Client: What surface does this nanobody cover on formin-binding protein 1-like?

Consultant: A mostly helical patch and an adjoining loop. Every structure and binding effect here comes from computer prediction, not measurement.

Client: Here are the sequences, each numbered sequentially rather than by an antibody scheme.

Target: GPLGSHMKGPALEDFSHLPPEQRRKRLQQRIDELSRELQKEMDQKDALNKMKDVYEKNPQMGDPSSLHPKIAETTSNIERLRMEIHKNEAWLSEVEGKVSQRSE

Starting nanobody: QVQLVESGGGLVQAGGSLRLSCAASGSKIEDSDMGWYRQAPGKQRELVAAIVGKKYAAYADSVKGRFTLSRDNAKNTVYLQMNSLKPEDTAVYYCNVEQKGGYWGQGTQVTVSS

How do they meet?

Consultant: The binder's CDR2 residues Val52, Tyr56 and Ala58 lie along the target helix between Gln44 and Tyr55. Asp33 in CDR1 forms a salt bridge with target Lys50. In the framework, Leu47 rests against target Asn58 and Met61, and both Leu47 and Asp61 make backbone hydrogen bonds with target Gln60. This design is the current lead, and all replacements are in the binder.

Client: What is Ala58 to Phe likely to do to binding?

Consultant: Likely diminish it greatly. Alanine nestles against target Met51 and Tyr55, whereas phenylalanine yields no reliable binding arrangement. There is probably no room for a ring.

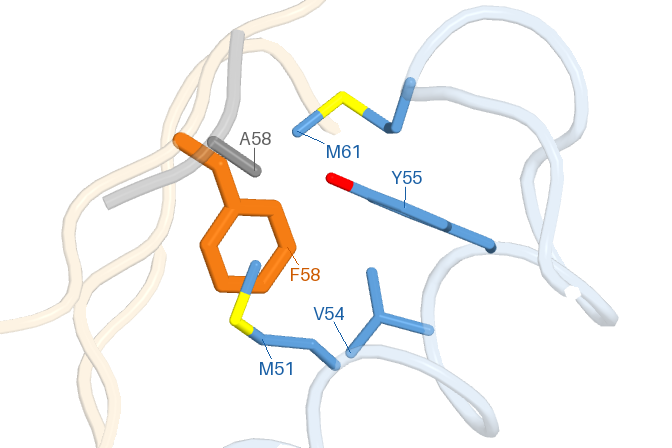
Ala58 to Phe near target Met51 and Tyr55, with the old side chain gray, the new one orange and target residues blue. In every panel, a dashed line is a polar contact in that particular model; the discussion ignores those that don't recur across predictions.

Client: Is Asp33 to Trp an upgrade over the current lead?

Consultant: No, it's a predicted downgrade. Tryptophan reaches target Val54 but gives up the salt bridge to Lys50, and this ring's nonpolar contact apparently doesn't repay the loss.

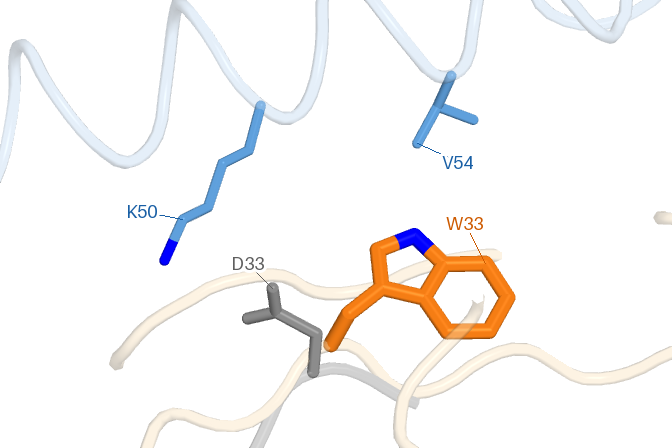
Asp33 to Trp beside target Lys50 and Val54.

Client: Tell me plainly whether Asp33 to Gly with Tyr56 to Phe helps or harms.

Consultant: It harms predicted binding. Glycine makes no lasting contact. Phenylalanine still touches target Gln44 and Ala47 but loses tyrosine's hydrogen bond to Gln44 and its contact with Leu48. Binder Ala60 gains target Gln60, while binder Val52 leaves target Ala47. Either replacement could be responsible.

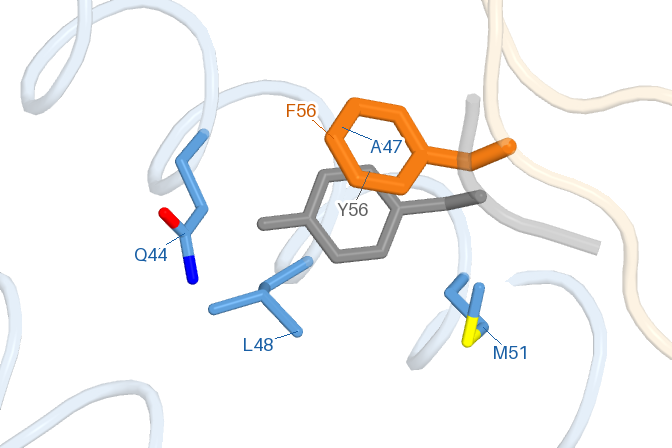
Tyr56 to Phe near target Gln44, Ala47 and Leu48.

Client: Compare Ala50 to Pro plus Tyr56 to Ala with the current lead: which binds more tightly?

Consultant: The current lead is expected to. The variant docks differently. CDR2 position 50, which only grazed target Met61, now meets Ala47, Lys50 and Met51, while the shortened residue 56 has no steady partner. Lost packing or proline's rigid backbone might explain it.

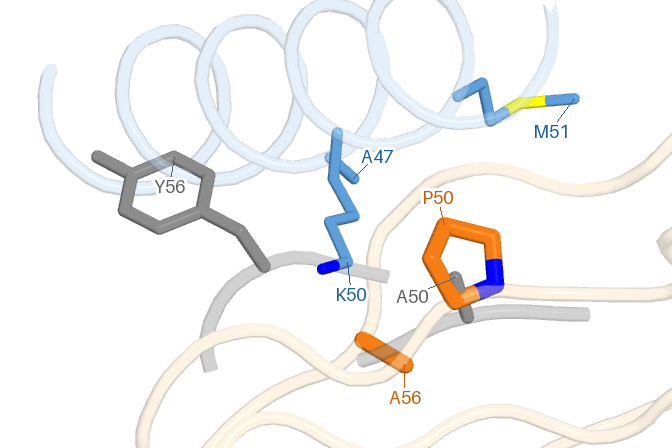
Ala50 to Pro and Tyr56 to Ala near target Ala47, Lys50 and Met51, with the old binder laid onto the new pose.

Client: If Val52 to Leu and Tyr56 to His were made, would binding suffer?

Consultant: Yes, it is predicted to suffer. Valine touches target Ala47, Lys50 and Met51; leucine trades Ala47 for Val54. Histidine keeps only Ala47. Binder Asp33 gains packing against target Lys50, but binder Ala58 loses target Tyr55, suggesting that CDR2 sits less snugly.

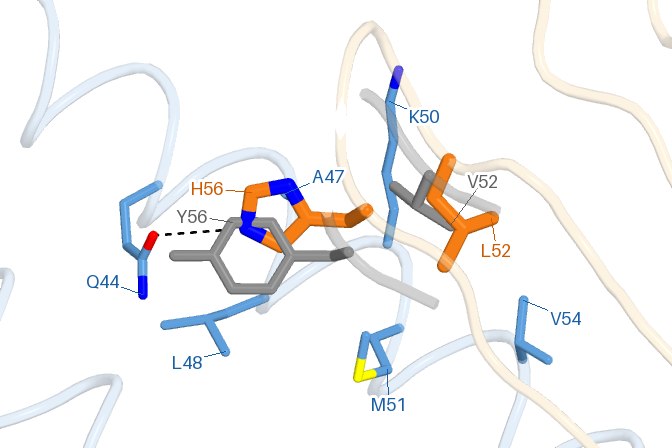
Val52 to Leu and Tyr56 to His along the target helix from Gln44 to Val54.

Client: What is Tyr56 to Trp likely to do?

Consultant: Likely nothing much. Tryptophan covers the same target residues, Gln44, Ala47 and Leu48, without the hydrogen bond, so that bond looks dispensable. The current lead stays.

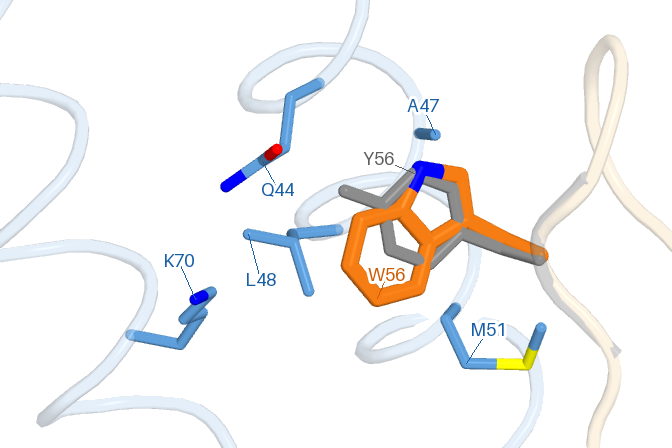
Tyr56 to Trp beside target Gln44, Ala47 and Leu48.

Client: Is Tyr56 to His alone an upgrade?

Consultant: No, it's a predicted sideways move, so tyrosine remains. Histidine keeps target Gln44 and Ala47, losing Leu48 and the hydrogen bond. That tolerance suggests the earlier pair suffered from Leu52, alone or in combination with histidine.

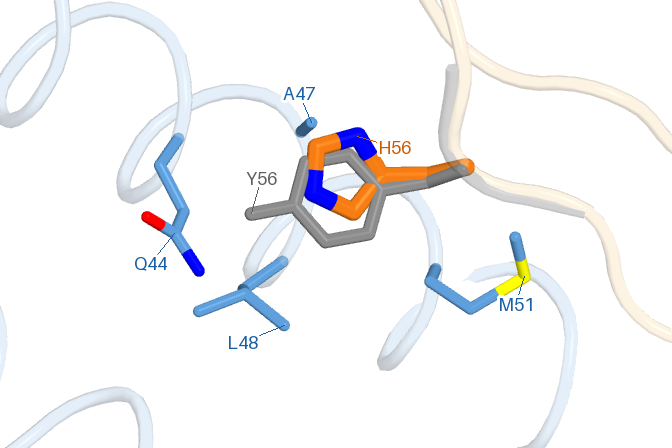
Tyr56 to His near target Gln44, Ala47 and Leu48.

Client: Does Asp33 to Leu with Tyr56 to Leu help or harm?

Consultant: It helps predicted binding, and this becomes the current lead. Leu33 exchanges the salt bridge for contact with target Val54. Leu56 leaves target Gln44, keeps Ala47 and Leu48, and adds Met51. That methionine also gains binder Ala50 while losing binder Val52. Leucines plausibly suit this nonpolar helix face, though neither can be credited separately.

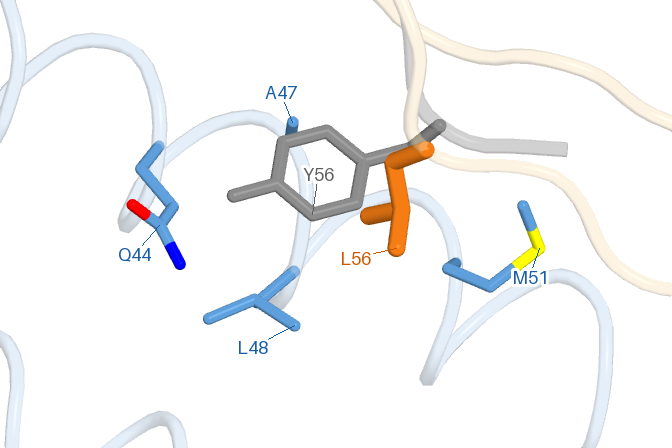
Tyr56 to Leu among target Gln44, Ala47, Leu48 and Met51.

Client: Which binds more tightly, the Val52 to Trp variant or the current lead?

Consultant: The current lead, by a wide predicted margin. Valine sits against target Ala47 and Lys50, but with tryptophan no convincing complex emerges. The large ring probably cannot fit so close to the helix.

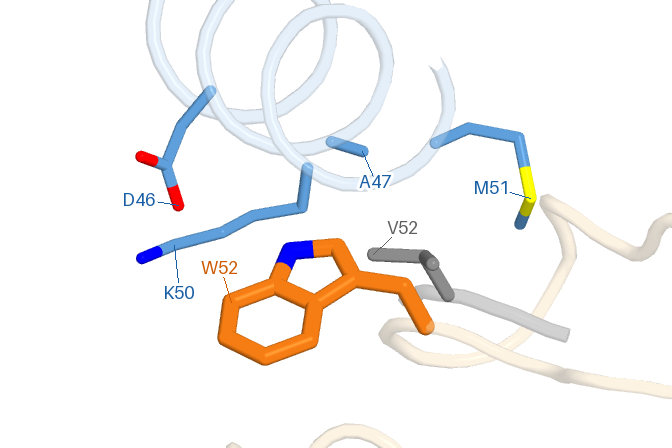
Val52 to Trp near target Ala47, Lys50 and Met51.

Client: Would binding suffer with Val52 to Glu?

Consultant: Yes, in the prediction it would. Glutamate retains target Ala47 and Lys50 and adds a salt bridge to the lysine, while binder Ala60 picks up target Gln60. Those gains don't explain the decline; perhaps partly burying a longer, charged side chain costs more than the bridge returns.

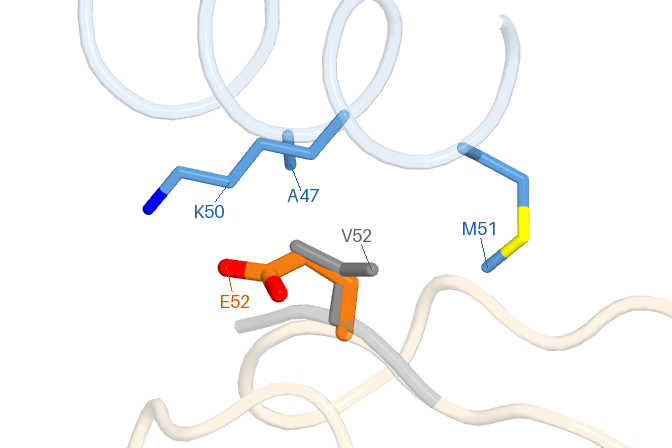
Val52 to Glu beside target Ala47 and Lys50.

Client: What are Ala57 to Thr and Tyr59 to Leu together likely to do?

Consultant: Likely very little. Before and after, CDR2 position 57 just brushes target Met51, and position 59 skims Gln60 and Met61. Both seem peripheral, and neither replacement is kept.

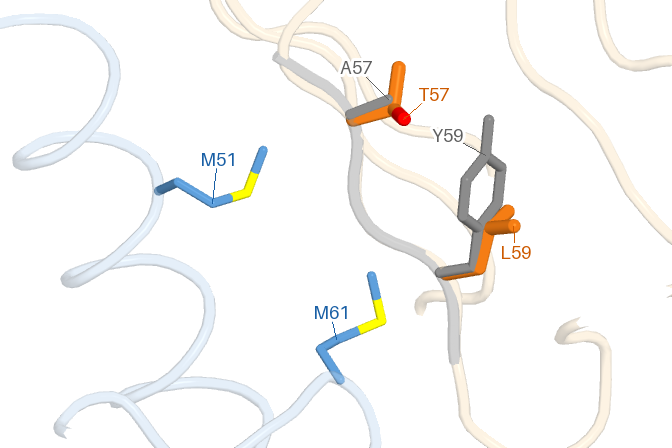
Ala57 to Thr and Tyr59 to Leu near target Met51 and Met61.

Client: Is Leu33 to Val with Tyr59 to Ala an upgrade?

Consultant: No, it's a large predicted downgrade, with no dependable docking. Valine may be too short to reach target Val54 as leucine does. Alternatively, although Tyr59 hardly meets the target, its bulk may support the binder's fold. This trial cannot separate the two.

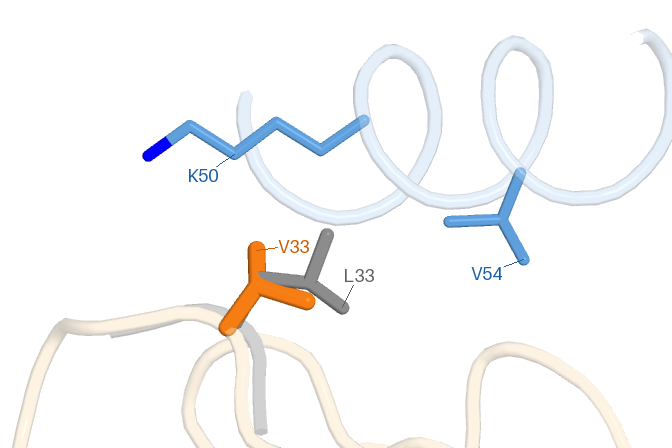
Leu33 to Val near target Lys50 and Val54, with the variant laid onto the earlier design's pose.

Client: Plainly, does Val52 to Ala help or harm?

Consultant: It helps, by prediction, and joins both leucines in the current lead. Alanine keeps target Ala47 and drops Lys50. Since every enlargement here fared worse, a lone methyl group may let CDR2 settle more comfortably against the helix.

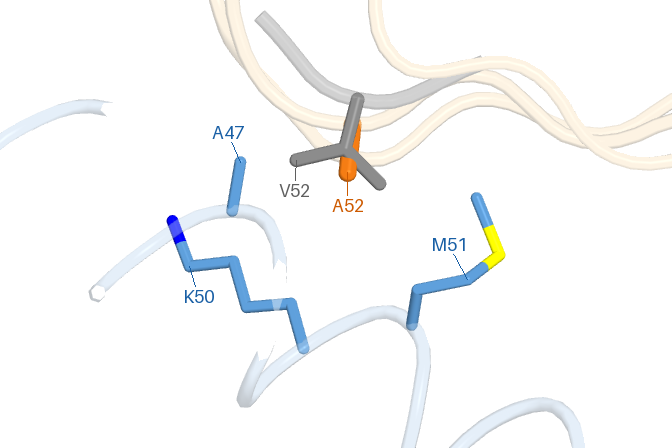
Val52 to Ala beside target Ala47 and Lys50.

Client: Compare Leu33 to Trp plus Leu56 to Asn with the current lead: which binds more tightly?

Consultant: The current lead is predicted to. The variant shifts on the target, with Trp33 spreading beyond Val54 to Ala47, Lys50 and Met51. Asn56 keeps target Leu48 but swaps Ala47 and Met51 for Leu67. Binder Ala52 gains target Leu48 and Met51, and binder Leu47 trades target Asn58 for Val54. Both backbone hydrogen bonds to target Gln60 disappear, which may outweigh the new packing.

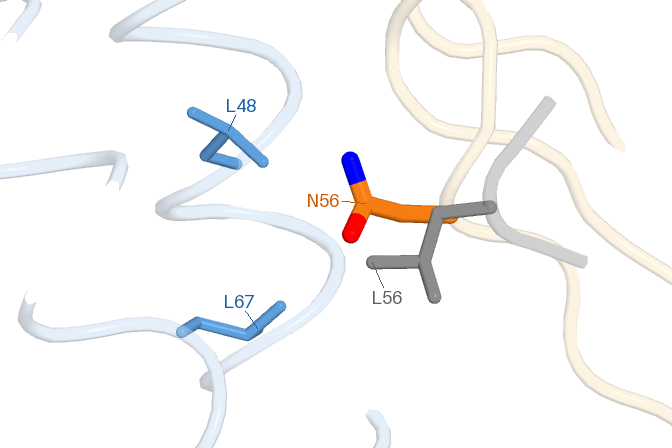
Leu56 to Asn near target Leu48 and Leu67, with the old binder laid onto the new pose.

Client: If Leu56 to Glu were made, would binding suffer?

Consultant: Yes, the expected loss is large. Of leucine's target partners, Ala47, Leu48 and Met51, glutamate retains only Leu48. This nonpolar patch probably offers a carboxylate little in return for shedding its water.

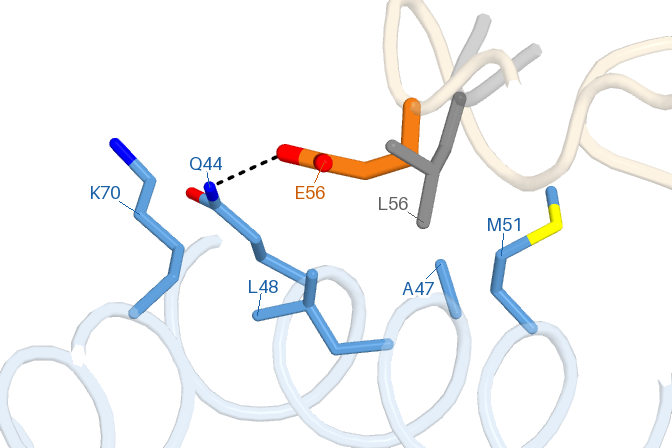
Leu56 to Glu near target Ala47, Leu48 and Met51.

Client: What is Ala52 to Ser likely to do?

Consultant: Likely diminish binding. Serine still touches target Ala47 and adds a hydrogen bond to its backbone, so the contacts alone don't account for this. Burying a hydroxyl may cost more than that bond supplies.

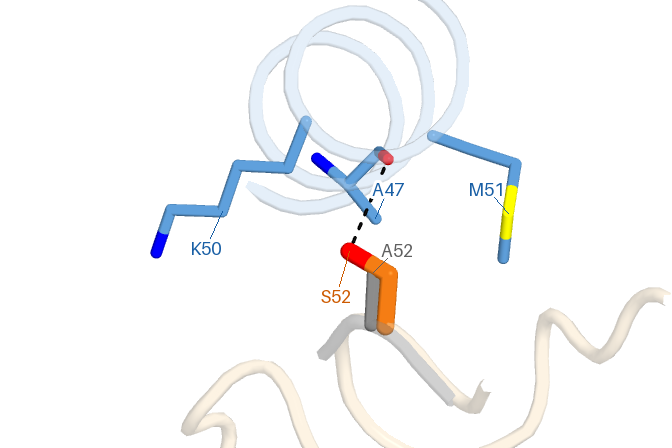
Ala52 to Ser beside target Ala47, Lys50 and Met51.

Client: Which design comes out best overall?

Consultant: The one carrying Asp33 to Leu, Val52 to Ala and Tyr56 to Leu. Its predicted binding is far better than the starting nanobody's, though confidence in the modelled interface is only moderate.

Final nanobody: QVQLVESGGGLVQAGGSLRLSCAASGSKIEDSLMGWYRQAPGKQRELVAAIAGKKLAAYADSVKGRFTLSRDNAKNTVYLQMNSLKPEDTAVYYCNVEQKGGYWGQGTQVTVSS

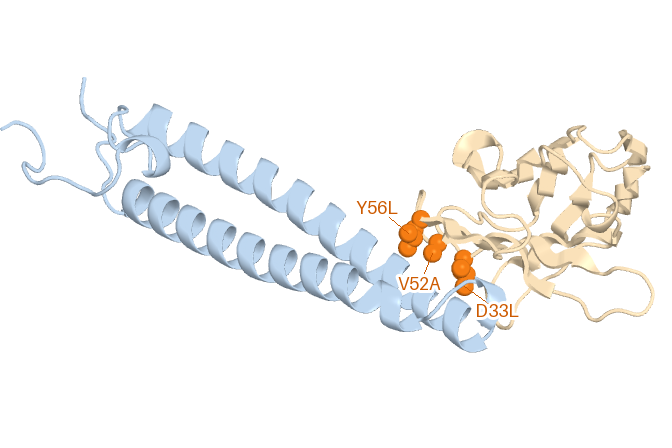
The final complex, with the target pale blue, the binder pale orange and side chains differing from the start as orange spheres.

Client: So what does this target want from a binder?

Consultant: The predictions favor a close, nonpolar fit along its helix. Leucines at binder positions 33 and 56 work as a pair, the first on target Val54 and the second on Ala47, Leu48 and Met51. Small side chains belong between the surfaces: binder Ala52 against target Ala47, and binder Ala58 against target Met51 and Tyr55, with binder Ala50 also touching that methionine.

They also favor keeping the framework's hold, with binder Leu47 on target Asn58 and Met61, and binder Leu47, Ala60 and Asp61 meeting target Gln60. Avoid large rings at binder positions 33, 52 and 58, glutamate at 52 or 56, and serine at 52. Here, well-sized nonpolar side chains appear to matter more than an extra salt bridge or hydrogen bond.